# Shaping a minibinder against a Pseudomonas LprI family protein

The surface covered by this 79-residue minibinder is mostly helical, with exposed methionines, several acidic side chains and a short glycine-containing loop. It belongs to a lysozyme inhibitor LprI family protein from an unclassified Pseudomonas. All structures and effects on binding described here come from calculation rather than experiment.

Target sequence: MDKASSTVAMSSCIQAETQLQDQRLNKVYKQLITKLESGPQKSLRDVQRQWIAYRDANCKFHVQASGGTMAQLEGGMCVLDMTRERAAELERVLSPGQ

Starting binder: SRSRRFRALFSRHGGYSAHPAEAFREFVEALAEFAREEDEPDLAERALRIIDRLGRYYGINPEELARRKREFLRLLRSQ

Predicted structure:
């Protein structure tokens, strides 16, 4: 296995885990949408749209600022971490007395 | 189970280790080889952070994770 193939494999694993966290996030988002009254429901849709744009821009900035050969792996970890934290945040909103 | 998922995904993209613990070791070795060929000032520190974050995410116990980080540094310095 050459070094370029190993780097691609590492990035793909990070992306696959991000897809799982994205599914987790979408699940709790749907649960909240069905539970909330129309006002807060509209607010959540707006906030989530803005959050997605912020996550992507923030992680892109970090890739650009750090640069070099590690930047792509670091960018992938950025998206994974932010998506996991957001899913957990919304889960706390759904179940605040946990 | 998370470590088995890592092994399965890693092997689909060029990893060859049959066991989850060996797949993580293979990942660490690939990063060390990569870092040795690049002469960037903070590359080792950045790679160690990636090893730490992935190990914690996949549930590698703290003692094994520390051992893998020490092994990374040893491999980085070997000629």
């Amino acid at each position: 296995m050459d070094k370029a193939s190993s780097t691609v494999a590492m990035s793909s694993c990070i992306q696959a885990e991000t897809q799982l966290q994205d599914q987790r996030l979408n699940k709790v988002y749907k649960q909240l949408i069905t539970k909330l009254e129309s006002g807060p429901q509209k607010s959540l849709r707006d906030v989530q749209r803005q959050w997605i744009a912020y996550r992507d821009a923030n992680c892109k900035f970090h890739v650009q600022a750090s640069g070099g050969t590690m930047a792509q792996l670091e960018g992938g970890m950025c998206v994974l971490d932010m998506t996991r934290e957001r899913a957990a945040e919304l889960e706390r909103v759904l179940s605040p007395g946990q | 189970s998370r470590s088995r998922r890592f092994r399965a995904l890693f092997s689909r993209h060029g990893g060859y280790s049959a066991h989850p613990a060996e797949a993580f070791r293979e990942f660490v070795e690939a990063l060390a080889e990569f870092a040795r060929e690049e002469d960037e000032p903070d590359l080792a520190e950045r790679a160690l952070r990636i090893i730490d974050r992935l190990g914690r995410y996949y549930g590698i116990n703290p003692e094994e994770l520390a051992r893998r980080k020490r092994e990374f540094l040893r491999l980085l310095r070997s000629q």

Each mutant is compared with its parent, the best design so far, and its substitutions carry forward only if it comes out ahead.

## Helices 2 and 3 over the target's methionines

The triple mutant L31M, F34Y, L54R comes out behind in the prediction. In the parent, L31 and F34 of helix 2 together cover target K3, M10, T69 and M70, while L54 of helix 3 grazes target I14 and M77. The mutant has no reliable bound structure. A charge near nonpolar groups may be costly, but the three effects cannot be separated.

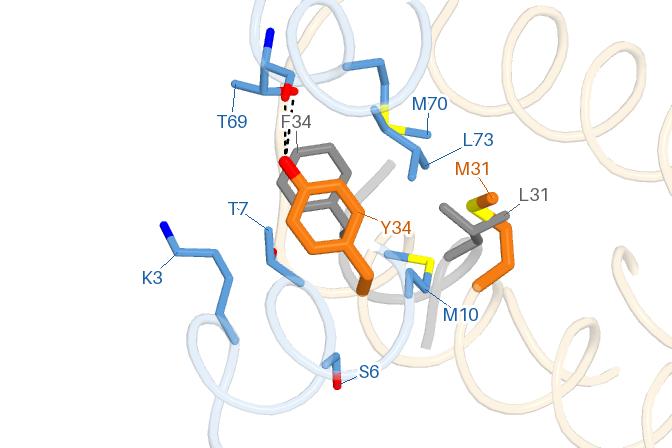
Binder F34Y and L31M near target K3, M10, T69 and M70, with old side chains gray, new ones orange and target residues blue. Dashes in these pictures mark polar contacts in a single prediction; the text follows the consensus of the predictions, so the two can differ.

Combining E26Q, A30L and R46K is expected to hurt. Binder E26 and A30 have little to do with the target, whereas R46 of helix 3 lies against target M70, forms a salt bridge with E74 and hydrogen-bonds to the G67 backbone. Lysine keeps the charge but lacks arginine's broad hydrogen-bonding group. That is only a possible cause, since three residues change and the mutant's placement is uncertain.

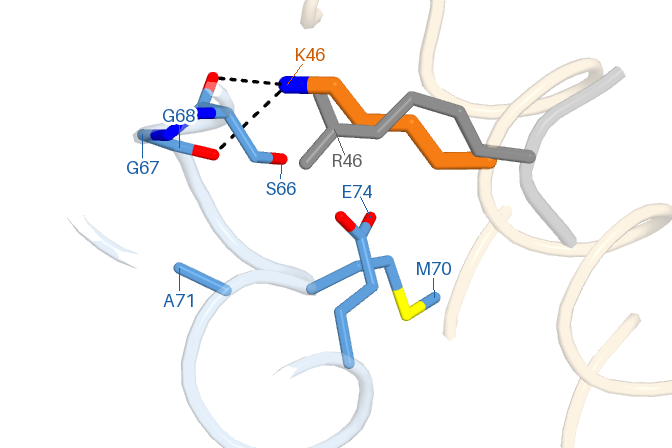
Binder R46K beside target G67, M70 and E74.

I50N falls far behind in the prediction. The parent's isoleucine, on helix 3, nestles among target M70, L73 and E74. No dependable complex emerges with asparagine, probably because its amide would shed water without finding enough hydrogen-bond partners in this largely nonpolar site.

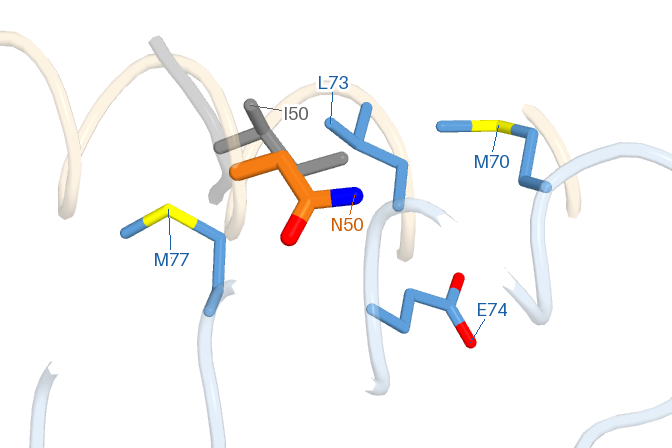
Binder I50N among target M70, L73, E74 and M77.

L54A is expected to hurt. Although the leucine only brushes target I14 and M77, shortening it leaves the binding arrangement unsettled. It may fill space at the interface or support the binder's own helices.

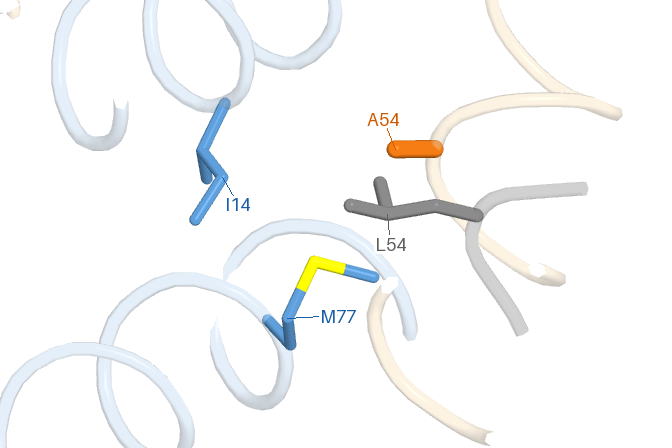
Binder L54A near target I14 and M77.

With R46L, the design comes out far behind in the prediction. Leucine could in principle lie against target M70, but it can neither pair with target E74 nor donate a side-chain hydrogen bond to the target's G67 backbone. The lack of a credible docked structure suggests that these polar links help locate the binder.

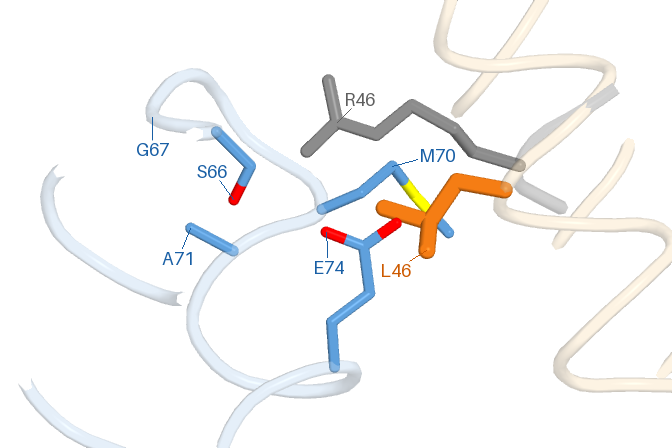
Binder R46L, overlaid on the parent's pose, with target G67, M70 and E74.

E37T makes no appreciable difference to the prediction. The helix 2 glutamate forms a salt bridge with target K3, which threonine scarcely reaches. This ion pair probably contributes little, as is common where water competes for both charges. The parent keeps E37.

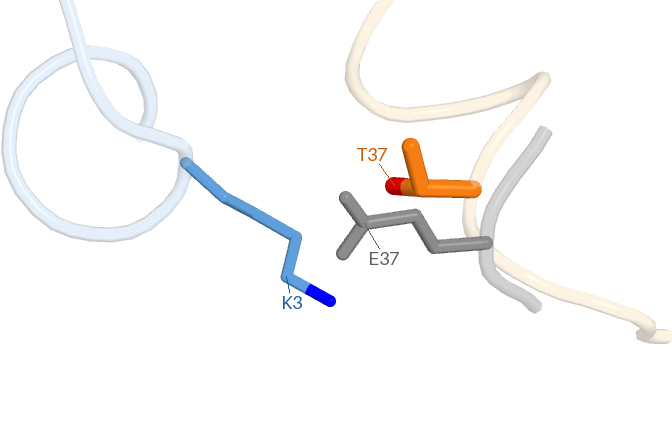
Binder E37T next to target K3.

The prediction puts L54G behind the parent. Glycine removes the side chain that skims target I14 and M77, and it also tends to loosen helices. As with alanine, the complex is poorly defined, suggesting that leucine's bulk matters more than its light contacts imply.

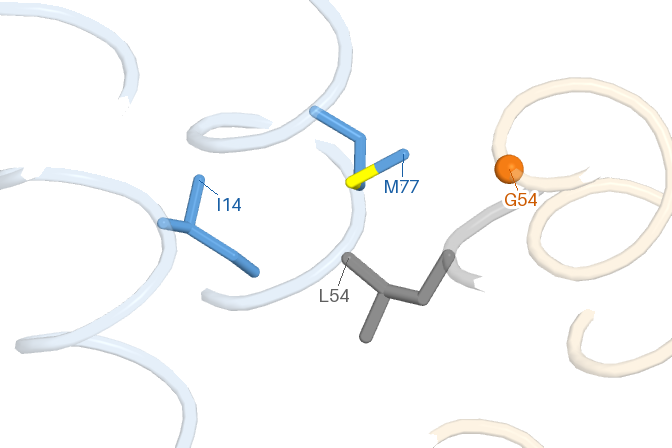
Binder L54G near target I14 and M77.

Together, E26D, L31K and R53E are expected to hurt greatly. Binder E26 has no lasting partner, but L31 rests on target M10 and M70, and R53 lies along target M77 and pairs with D81. The mutant cannot be placed reliably. A lysine among methionines and a glutamate facing an aspartate are both plausible causes, though neither is tested alone.

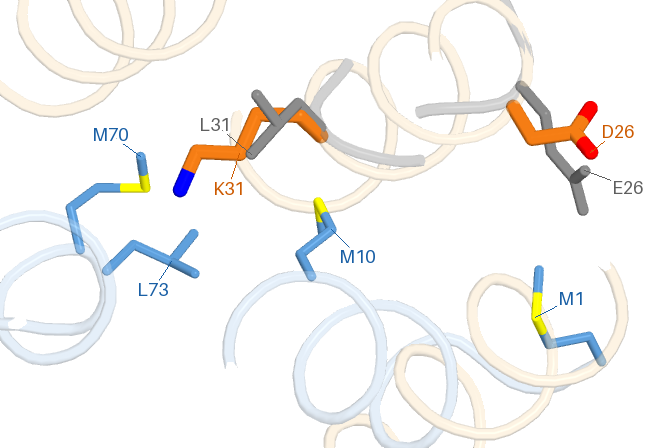
Binder L31K and E26D, overlaid on the parent's pose, with target M1, M10, M70 and L73.

L31I comes out behind in the prediction. Leucine reaches both target M10 and M70, while isoleucine, branching closer to the backbone, retains only M10. Elsewhere, binder R49 gains a salt bridge with target E74, and binder Y58 loses its hydrogen bond to target E17. Shape appears to matter even when size and hydrophobicity are conserved.

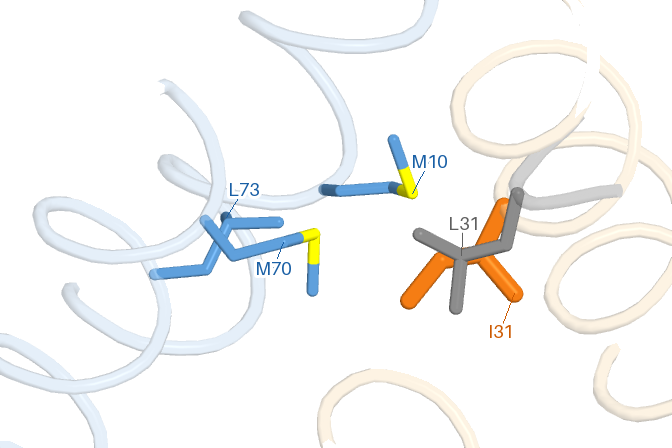
Binder L31I with target M10, M70 and L73.

A30F finishes about level with the parent in the prediction and is not kept. Alanine on helix 2 lightly touches target S6 and M10, whereas phenylalanine settles against target M1 and S6. There seems to be room for a ring, but contact near a potentially mobile chain end may be worth little.

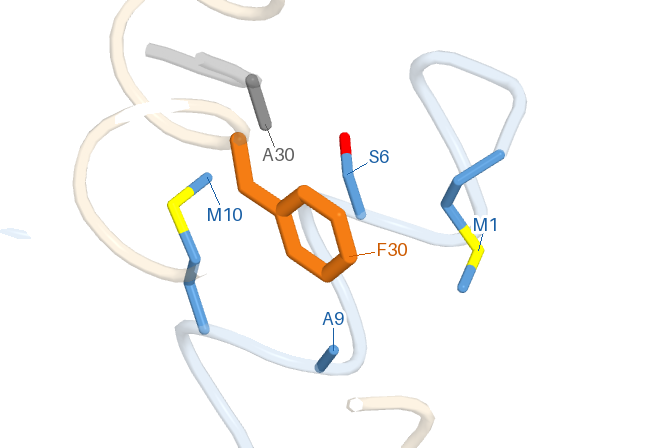
Binder A30F near target M1, S6, A9 and M10.

R46Y is expected to hurt severely. Tyrosine can donate a hydrogen bond, but it offers no positive charge to target E74, and its rigid ring may not reach the target's G67 backbone as arginine does. No trustworthy complex results. Taken with leucine and the lysine-containing mutant, this points to a need for both arginine's charge and its geometry.

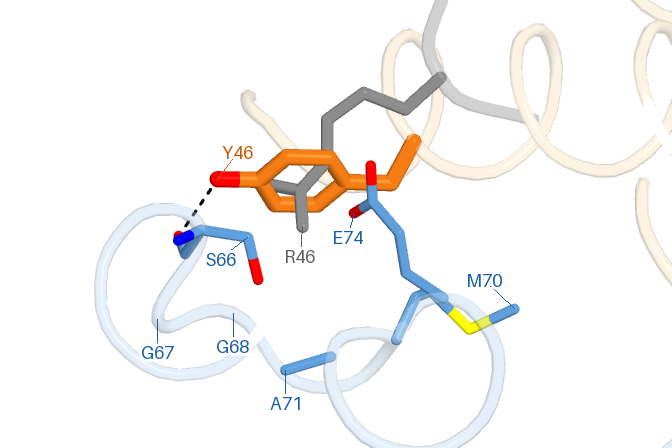
Binder R46Y beside target S66, G67, M70 and E74.

## The loop after helix 3 and the central patch

N61P comes out far ahead in the prediction and becomes the parent. Neither residue at this loop position holds a contact with the target, yet the binder shifts. Binder F27 gains packing against target C13 and I14, and binder F34 against target M10. On helix 1, R5 releases target E17 and L20, and L9 leaves target A16. Proline may stiffen the loop in a way that seats helix 2 better, but local contacts do not explain the result.

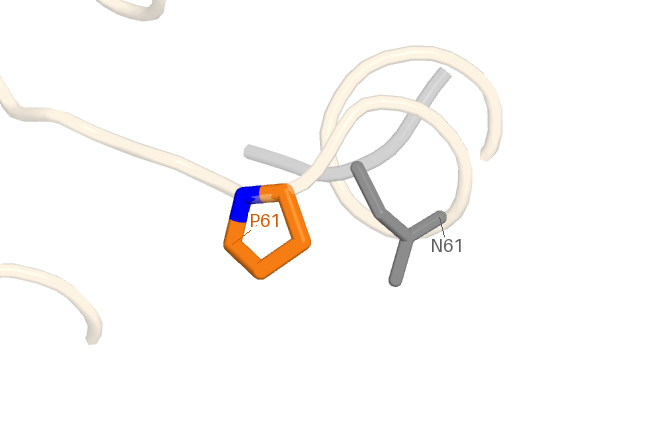
Binder N61P, with no target residue near enough to draw.

I50L is expected to help, and it is carried forward with P61. In the shifted parent, isoleucine touches target L73 and M77; leucine keeps both and adds M70. Binder Y57 also trades its contacts with target M77 and D81 for hydrogen bonds to target E17 and Q21. Unlike asparagine, leucine preserves the site's nonpolar character, and its branching seems to span the patch better than isoleucine's.

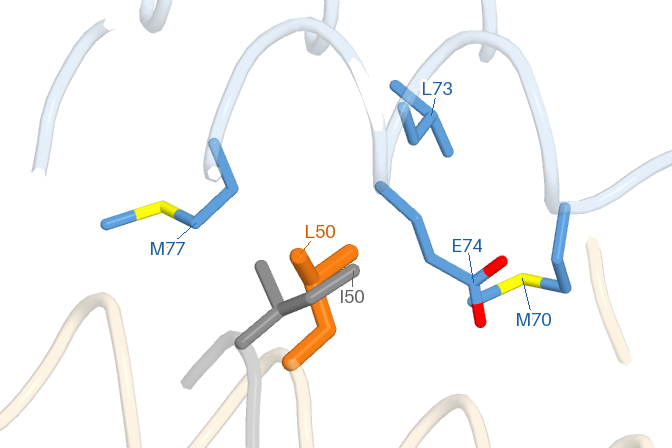
Binder I50L among target M70, L73, E74 and M77.

## The rim and the ends of helix 3

The prediction places E37P behind the parent. Binder E37 now lies against target K3 and hydrogen-bonds to its backbone. Proline loses this contact, and neighboring binder E38 loses its salt bridge to target K3 and its packing on T69. Since threonine is tolerated in the starting design, distortion of the end of helix 2 is a likelier cause than loss of charge.

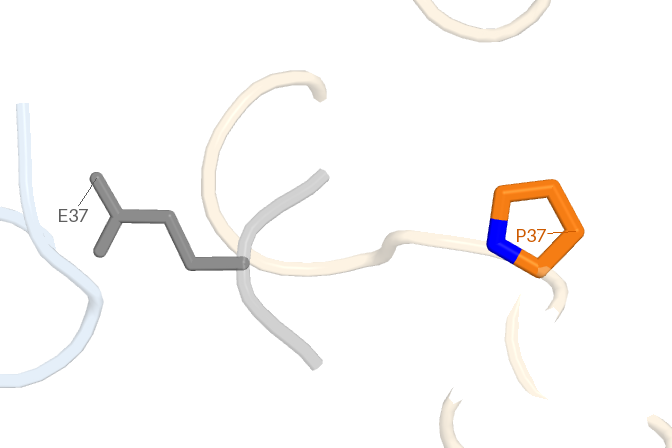
Binder E37P, with the parent overlaid on the new pose and no target residue near enough to draw.

L9F is expected to hurt considerably. Neither side chain at this helix 1 position maintains a target contact, but the binder moves: its F27, A30 and Y58 lose interactions with target I14, M10 and E17, respectively. The larger ring may disturb the binder's seating indirectly.

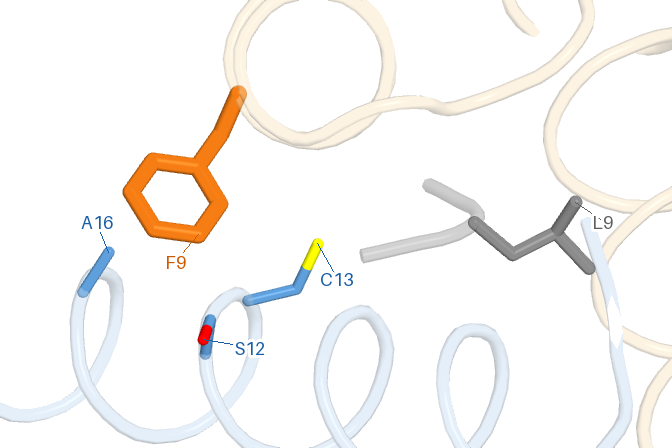
Binder L9F, with the parent overlaid on the new pose, near target S12, C13 and A16.

The combination L9A, L43I, G59S comes out ahead in the prediction, and all three substitutions join the parent. Binder position 9 and loop position 59 have no persistent target contact before or after, and position 43 of helix 3 rests on target M70 either way. The contacts do not explain the gain, and no single substitution can be credited.

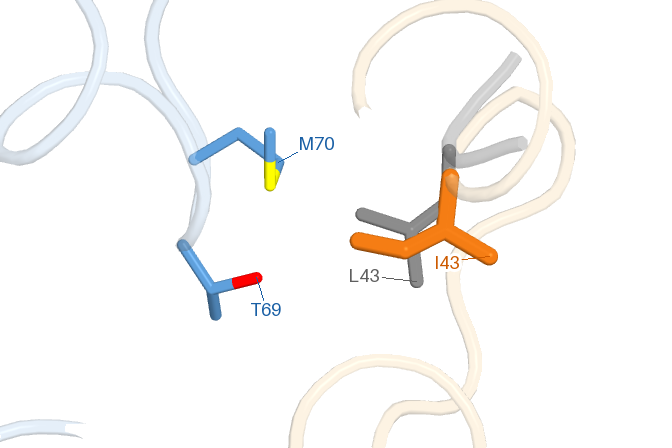
Binder L43I beside target T69 and M70.

S17G leaves the prediction essentially unchanged, so serine stays. Neither residue at this loop position engages the target consistently, and glycine's extra flexibility appears to be tolerated.

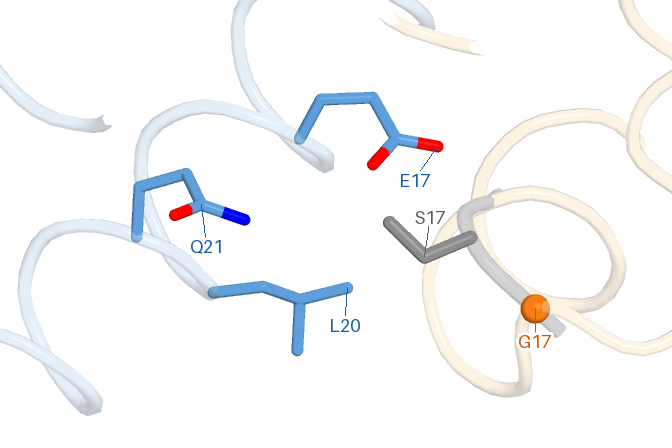
Binder S17G near target E17, L20 and Q21.

The mutant carrying R46H, A47M and Y57N lands far behind in the prediction. In the parent, R46 bonds to target S66, G67 and E74, and A47 just grazes target M70. Binder Y57 hydrogen-bonds to target E17 and Q21 while leaning on L80 and R84. The shorter histidine and asparagine may miss these partners, and methionine may crowd the interface, but with no reliable structure and three changes the cause remains open.

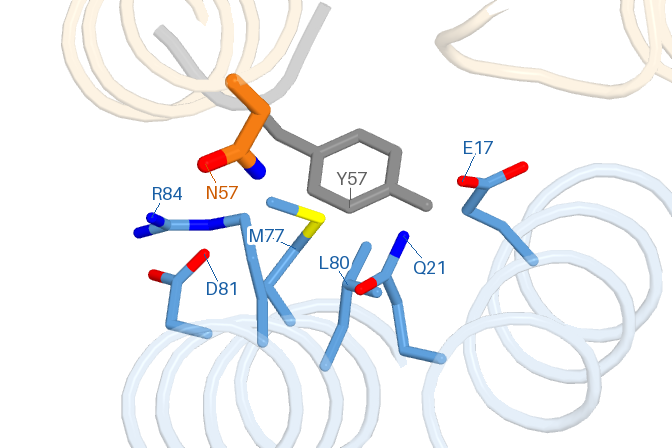
Binder Y57N among target E17, Q21, L80 and R84.

## The interface as a whole

The best design carries L9A, L43I, I50L, G59S and N61P. It comes out far ahead of the starting binder in the prediction, and its interface is modelled with confidence.

Final binder: SRSRRFRAAFSRHGGYSAHPAEAFREFVEALAEFAREEDEPDIAERALRLIDRLGRYYSIPPEELARRKREFLRLLRSQ

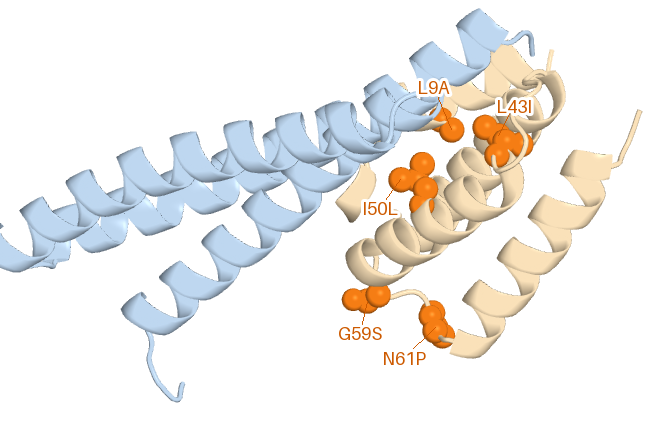
The final complex, with the target pale blue, the binder pale orange and side chains that differ from the start as orange spheres.

The predictions favor a well-fitted nonpolar face over target M10, M70, L73 and M77, supplied by binder F27, L31, F34, I43, L50 and L54. Leucine is preferred to isoleucine at positions 31 and 50, and to small residues at 54. Around this face, they favor arginine at binder position 46 to link target E74 with S66 and G67. The modelled interface also pairs binder R53 with target D81, and binder Y57 and Y58 with target E17, although none of these is varied alone. Away from direct contact, proline at binder position 61 is strongly favored.

Binder positions 17, 30 and 37 allow some variation. The predictions argue against polar or charged side chains in the nonpolar face, replacement of binder R46, proline at the end of helix 2 and a bulky ring at binder position 9.